User: What surface does this antibody Fv cover on the ATP-dependent Clp protease adaptor?
Target: MNSAVLSEMSNKKLKRKSKRGTWQVTLHDDNVNTFDHVIDCLVDICAHNEFQAHQCALIVHNRKRCVIYKDTWAGCETVKQLLRSEGLTVTVEKHETN
Starting design: VH: QVQLQESGPGLVKPSETLSLTCTVSGGSISSSSRYWGWIRQPPGKGLEWIGSIYYSGTAYYNPSLKSRVTISVDTSKNQFSLKMNSMTAADTAVYYCARAFGRSRSDPSILKYAFIKYWGQGTLVTVSS VL: QSALTQPPSVSGAPGQRVAISCTGSSANIGAGILVHWYQQLPRTAPKLLIYGGNLRRSGVPDRFSGSQSGTSASLVITGLQPEDEADYFCQSADISTNALVFGTGTKVTVL

Predicted starting complex, target first:
Amino acid sequence: MNSAVLSEMSNKKLKRKSKRGTWQVTLHDDNVNTFDHVIDCLVDICAHNEFQAHQCALIVHNRKRCVIYKDTWAGCETVKQLLRSEGLTVTVEKHETN
Amino acid sequence: QVQLQESGPGLVKPSETLSLTCTVSGGSISSSSRYWGWIRQPPGKGLEWIGSIYYSGTAYYNPSLKSRVTISVDTSKNQFSLKMNSMTAADTAVYYCARAFGRSRSDPSILKYAFIKYWGQGTLVTVSS
Amino acid sequence: QSALTQPPSVSGAPGQRVAISCTGSSANIGAGILVHWYQQLPRTAPKLLIYGGNLRRSGVPDRFSGSQSGTSASLVITGLQPEDEADYFCQSADISTNALVFGTGTKVTVL
């Protein structure tokens, strides 16, 4: 395998790693769940720290939606299932990154 | 950071009642997305779920233990408790209190998503004459 | 009471891959109930490792991975390290009894 092919394979591998988590979970506004419930879910299911969860809850309240989690499709589908079981309104979509 | 601490006697005589308390710090027991549970582990053996309680007082029990177990919550003290009647040598175990996540308020099958993120240190309870 | 079945022990040399099975029934894993995994070091409380079948708890190395299908789940440890020597328990729930159920436990030995 010549030098040019090895370099191109290495670049492809790097780009693939940098695109890990090309899916996202978006939390949508509702008027049923309290801030505390939303924050607890984001911390315990989405691995937010409390500051991050509070900021996301504020963004959802003010701007109607916030991306709260990024992963593979399988990870995002699991997070969606868990969050929906807690009464939150969430969607999974493909994340378009750089 | 949520912390759980078991307290109670380490030695119980056969036929007597075990009474354990779990004190919760660094967070409120009144969270709507939390179960407060008890799990035990006989020395050198596996884990057995005893039961769980939601802060409203609704409790769920392992069917094999239900007839002699009561779990209660005291939100004013940020504590929950275990009472287990008619103790025998087979009940010798490390007892853990725990915070489980995954309660759905609208689904009576609420345990199906539950996972245990926070465990107490455990307390050994020996049942011996 | 019903438990999820795990092998009593598995072993591997440092750097190797080990897999731990967790076998249930149509009343738990086979009903689509999610599987969680706990690591227990000697004389310590169990620690959540994998939740929701495939999500790693914050701080868990990516050499730990979980999956589930049908009536079974699997925990895979790649790049086995000496500190991975511990007991591992799976956990699910049984819809017929509305009870949490643990696996029988697996001791991982690092050779």

Reply: A mostly helical face, with acidic D40, D44 and E86 beside hydrophobic I45, V79 and L82. Numbering runs sequentially along each chain, not by an antibody scheme. All structures and outcomes here are computed, not measured.

User: Heavy-chain R103 hydrogen-bonds through its backbone to target E86. Would ordering R103→M give me a better binder?

Reply: No, a worse one is predicted. Methionine only grazes E86, and the bond passes to heavy-chain G102, suggesting the loop shifts.

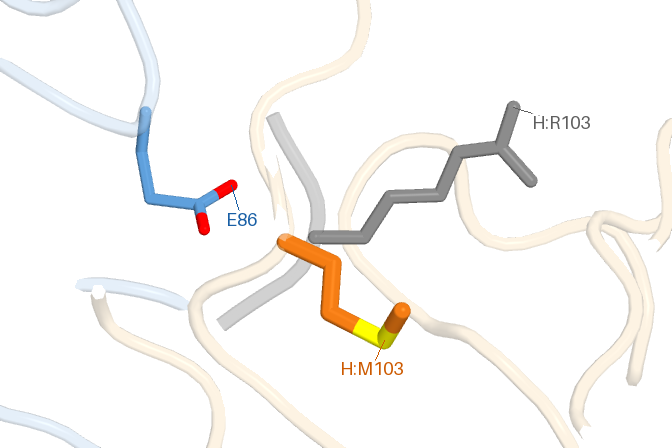
Heavy-chain R103→M near target E86, with the old side chain gray, the new orange and the target blue. Here and below, any dashes link polar atoms that lie close in one sampled model; only those that persist from model to model count as bonds in the text.

User: Evaluate heavy-chain I116→L, where isoleucine has no steady target contact.

Reply: It probably outperforms the starting design and becomes the incumbent, the best so far. Leucine makes no steady contact either, so contacts don't explain the gain.

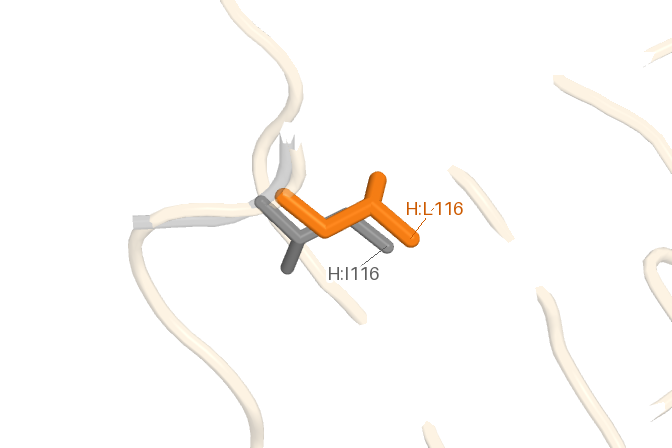
Heavy-chain I116→L, with no target residue close enough to draw.

User: How do heavy-chain R99→E, F101→R and Y113→N together alter the interaction? R99 salt-bridges target D44, F101 rests against D40, C41, D44, I45 and E86, and Y113 against Q81, L82 and S85.

Reply: The modelled interaction is greatly diminished. R101 bridges to target D44 and N113 bonds to S85, but E99 loses contact and heavy-chain K117 loses its D44 bridge. Reversed charge and lost aromatic packing may both contribute.

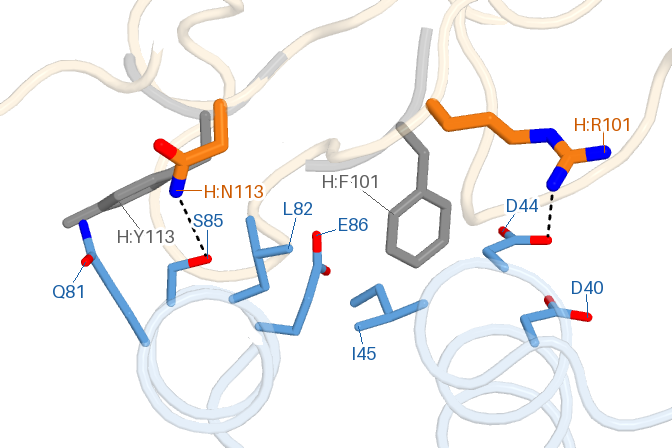
Heavy-chain F101→R and Y113→N near target D44, L82 and S85.

User: Does combining heavy-chain R103→N and R105→Q with light-chain Y51→W hurt binding? R103 bonds to target E86, R105 contacts S85 and E86, and Y51 lies against I45 and L82, bonding to I45's backbone.

Reply: Yes, predicted binding suffers badly, and no reliable pose emerges. Tryptophan lacks tyrosine's hydroxyl and two positive charges disappear, but no single swap can be blamed.

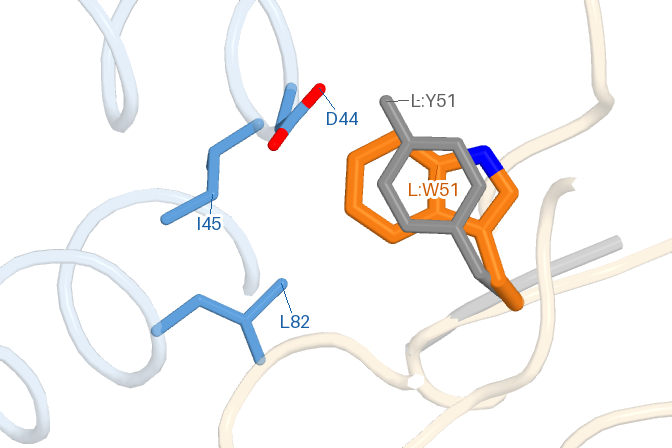
Light-chain Y51→W near target D44, I45 and L82.

User: What does heavy-chain R103→M do with L116 now present? Arginine's backbone still bonds to target E86.

Reply: Decline, by prediction. Methionine again only brushes E86, and light-chain L34 slips off target Q81, perhaps through a small shift in pose.

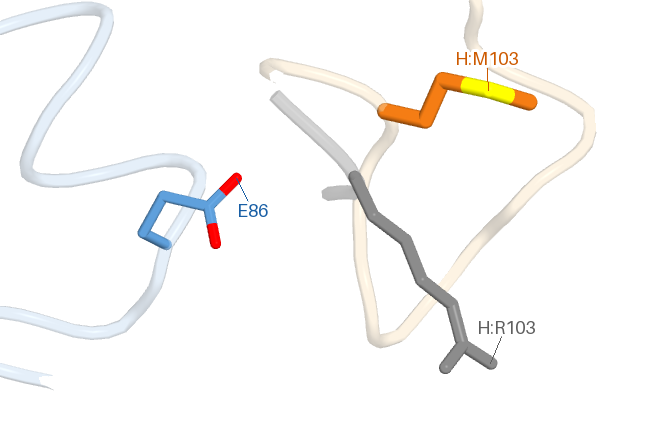
Heavy-chain R103→M beside target E86.

User: Would heavy-chain F101→Y give me a better binder? The phenylalanine spans target D40, C41, D44, I45 and E86.

Reply: No, it is expected to be worse. Tyrosine gains a hydrogen bond to E86 but leaves D40 and C41. Accommodating the hydroxyl may pull the ring from a better seat.

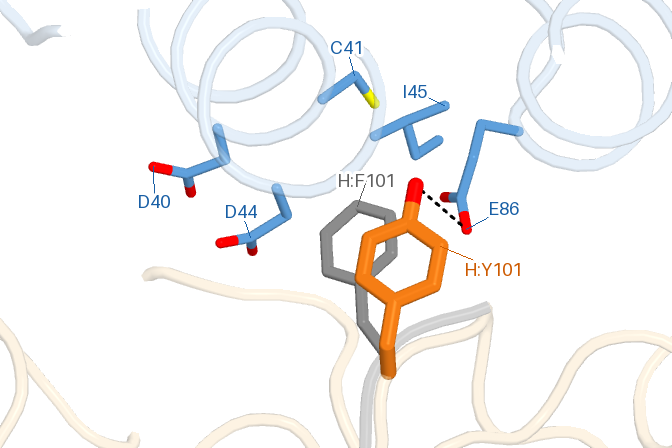
Heavy-chain F101→Y among target D40, C41, D44, I45 and E86.

User: Evaluate light-chain L55→S. The leucine sits against target G75, T78 and V79.

Reply: It probably falls far below the incumbent, and its placement is uncertain. Serine is likely too small and polar to cover that greasy patch.

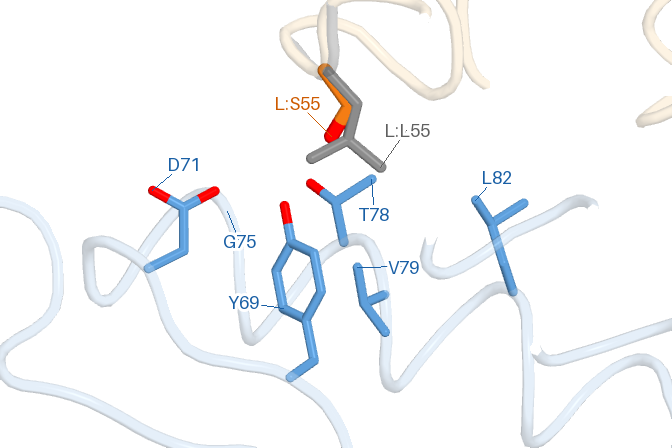
Light-chain L55→S, laid onto the earlier pose, near target G75, T78 and V79.

User: How does heavy-chain R103→Y, at the residue bonded to target E86, alter the interaction?

Reply: It is sharply diminished in the prediction. Tyrosine skims target S85 and E86, while heavy-chain R99 loses its D44 bridge and F101 leaves E86. The ring seems to unsettle the wider loop.

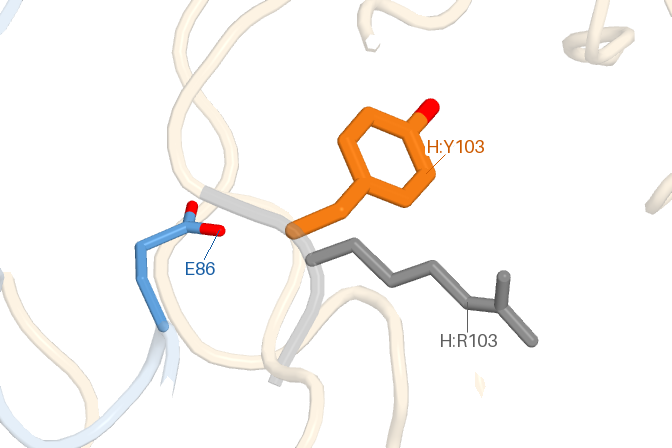
Heavy-chain R103→Y beside target E86.

User: Before I order light-chain G52→E, does it hurt binding? The glycine just grazes target T78.

Reply: Yes, predicted binding suffers severely, with no dependable pose. There may be little room for a side chain here.

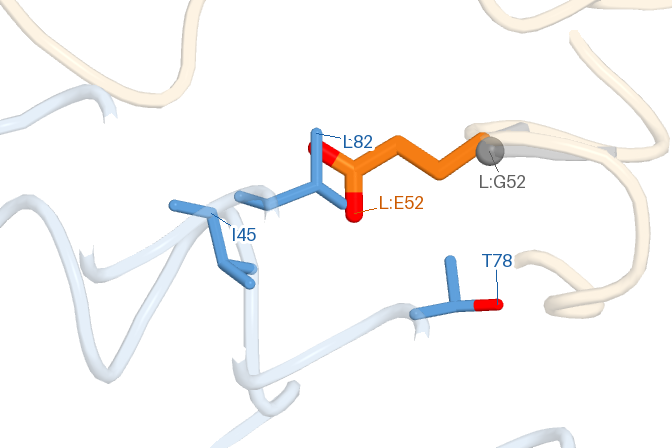
Light-chain G52→E, laid onto the earlier pose, near target I45, T78 and L82.

User: A verdict on heavy-chain G102→Y, where glycine scarcely meets target E86?

Reply: Decline, as modelled. Tyrosine adds no real contact, heavy-chain S33 loses its bond to target H37, and light-chain L34 leaves target Q81 and L82. The loop may need glycine's flexibility.

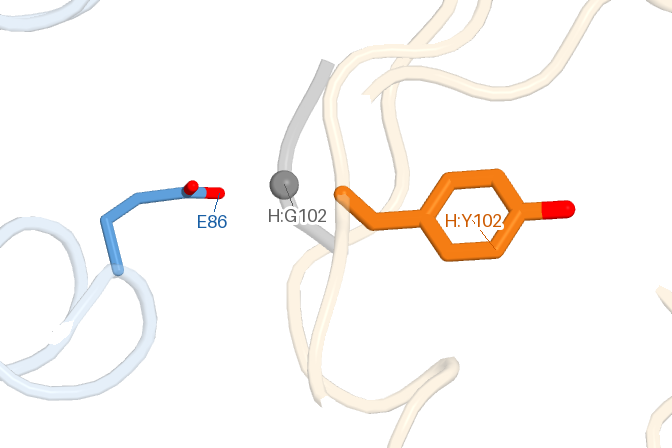
Heavy-chain G102→Y beside target E86.

User: Would heavy-chain R34→Y and R103→M with light-chain I33→N give me a better binder? R34 salt-bridges target D40 and D44, R103 bonds to E86, and I33 has no steady contact.

Reply: Yes, a better one is predicted, and all three carry forward. Y34 hydrogen-bonds to both aspartates, and heavy-chain S33 gains a bond and packing with target D40. M103 grazes E86, and N33 makes no steady contact. Since R103→M loses alone, the other swaps plausibly supply the gain, though neither is isolated.

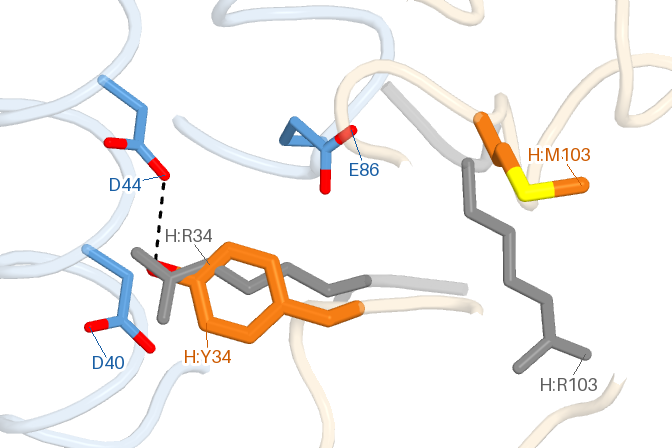
Heavy-chain R34→Y and R103→M near target D40, D44 and E86.

User: Evaluate heavy-chain S33→T, Y34→Q and K117→T together. S33 bonds to target H37 and D40, Y34 to D40 and D44, and K117 salt-bridges D44.

Reply: This variant probably underperforms the incumbent by a wide margin. T33 packs without hydrogen bonding, while Q34 and T117 hardly reach the aspartates. Their combined loss of polar contacts likely explains it.

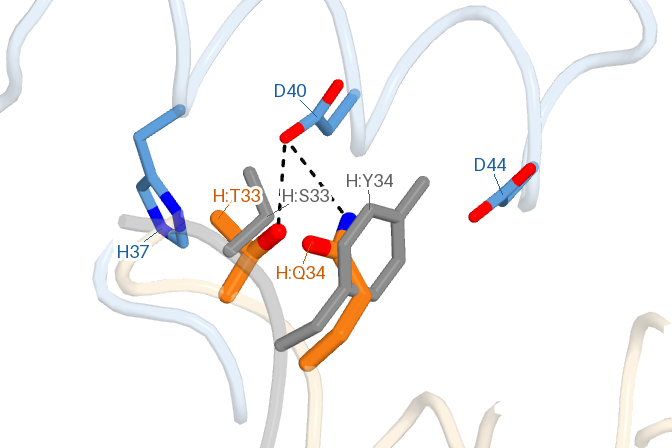
Heavy-chain S33→T and Y34→Q near target H37, D40 and D44.

User: How does heavy-chain Y113→H alter the interaction? Tyrosine bonds to target Q81 and lies against Q81, L82 and S85.

Reply: The computed interaction is enhanced, making this the incumbent. Histidine keeps only the L82 packing. A smaller ring may fit more easily, but the contacts alone don't explain it.

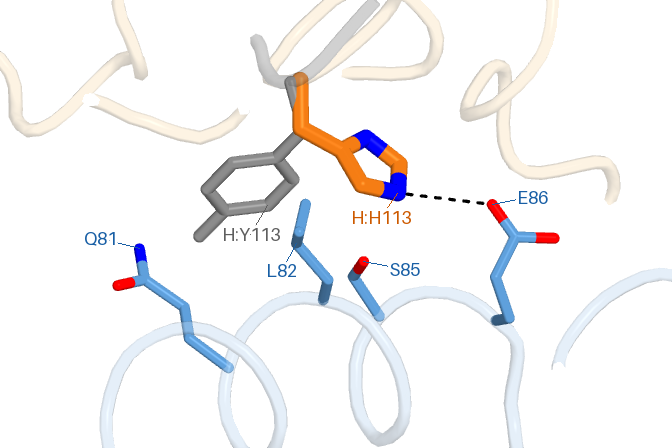
Heavy-chain Y113→H near target Q81, L82, S85 and E86.

User: Does light-chain L55→F hurt binding? Leucine still covers target G75, T78 and V79.

Reply: Yes, predicted binding suffers greatly, and no convincing pose remains. Phenylalanine is hydrophobic too, so size and shape apparently matter.

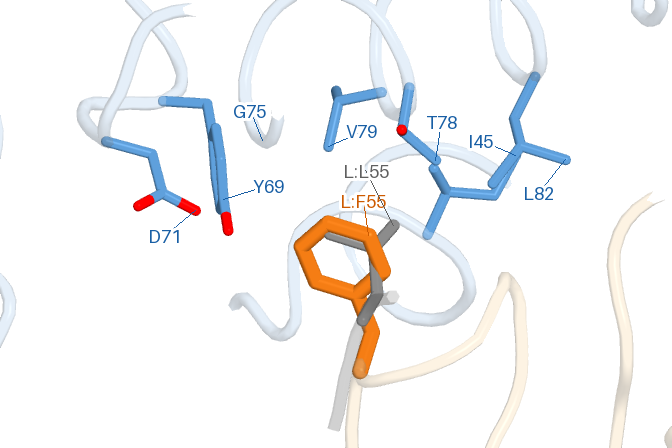
Light-chain L55→F near target G75, T78, V79 and L82.

User: What is the consequence of heavy-chain S32→Y? Serine lightly brushes target T34 and H37.

Reply: None, essentially, in the prediction, so the incumbent stays. Tyrosine settles against H37, but that contact seems to add little.

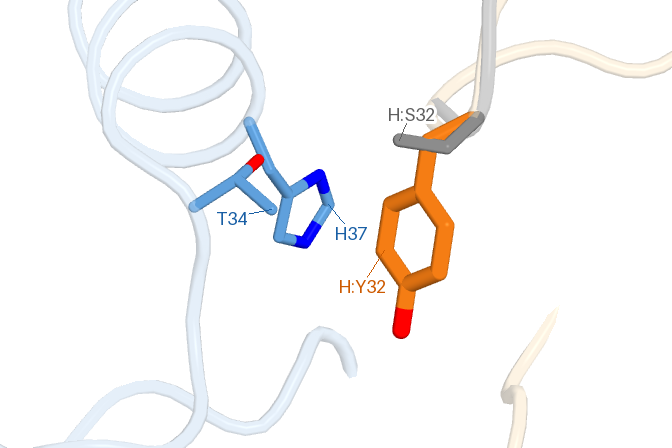
Heavy-chain S32→Y near target T34 and H37.

User: Would heavy-chain G102→D with light-chain G32→R and G52→L give me a better binder? These glycines graze target E86, Q81, and T78 plus L82, respectively.

Reply: No, a much worse one is expected, with no trustworthy pose. Crowding or altered loop shapes could be responsible, but the swaps can't be separated.

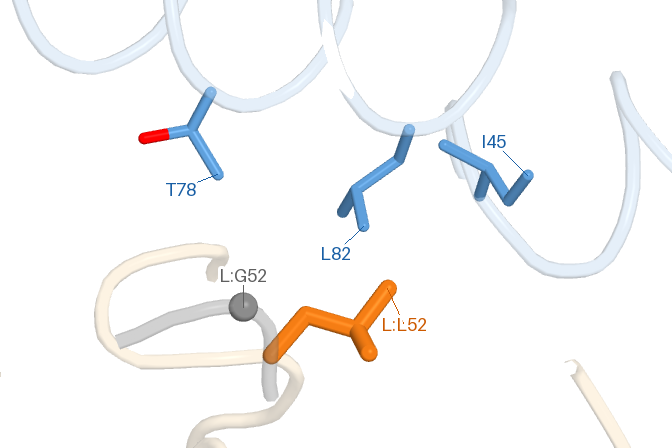
Light-chain G52→L near target I45, T78 and L82.

User: Evaluate light-chain L55→K, at the leucine against target G75, T78 and V79.

Reply: It probably does far worse than the incumbent, and cannot be placed reliably. With small, aromatic and charged replacements all losing, this patch seems to want leucine's compact, nonpolar shape.

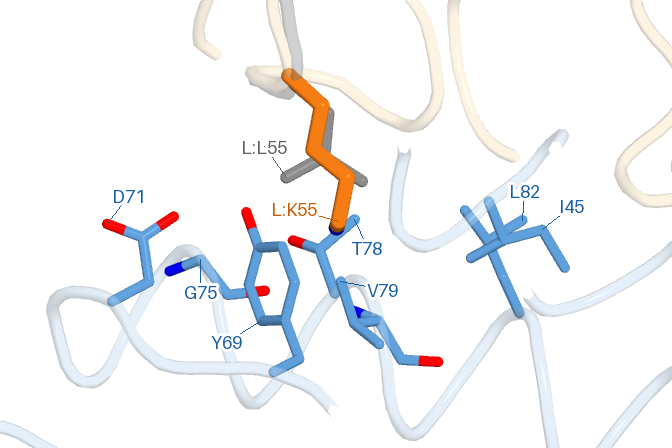
Light-chain L55→K, laid onto the earlier pose, near target G75, T78 and V79.

User: Which design is best overall, and what does this target want?

Reply: The best carries heavy-chain R34→Y, R103→M, Y113→H and I116→L with light-chain I33→N. It is predicted to bind far better than the start, with a confidently modelled interface.
Final design: VH: QVQLQESGPGLVKPSETLSLTCTVSGGSISSSSYYWGWIRQPPGKGLEWIGSIYYSGTAYYNPSLKSRVTISVDTSKNQFSLKMNSMTAADTAVYYCARAFGMSRSDPSILKHAFLKYWGQGTLVTVSS VL: QSALTQPPSVSGAPGQRVAISCTGSSANIGAGNLVHWYQQLPRTAPKLLIYGGNLRRSGVPDRFSGSQSGTSASLVITGLQPEDEADYFCQSADISTNALVFGTGTKVTVL

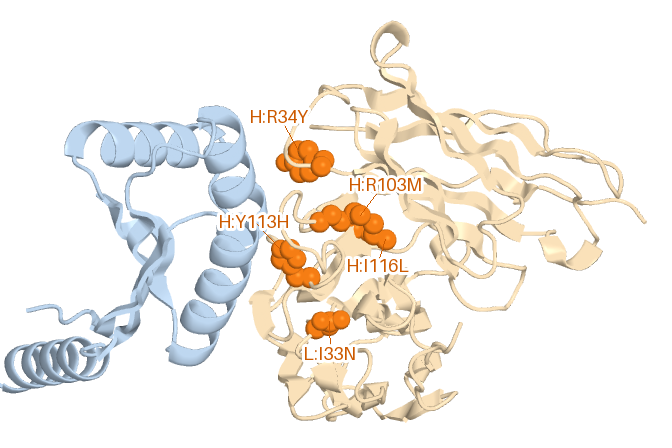
The final complex, with the target pale blue, the binder pale orange and changed side chains as orange spheres.

Around target H37, D40 and D44, the predictions favor hydrogen-bond donors at heavy-chain S33 and Y34, positive charges at R99 and K117, and an unsubstituted ring at F101, though only F101 is varied alone. Across the target's hydrophobic patch, they favor light-chain L55 against G75, T78 and V79, and heavy-chain H113 against L82. Light-chain Y51 and L34 add packing there, and N54 adds hydrogen bonds. Heavy-chain L116 is favored despite making no steady contact.

They argue against replacing light-chain L55 or G52, putting tyrosine at heavy-chain positions 101 to 103, or stripping away the partners of target D44. An extra hydrogen bond or contact is not, by itself, enough to improve predicted binding.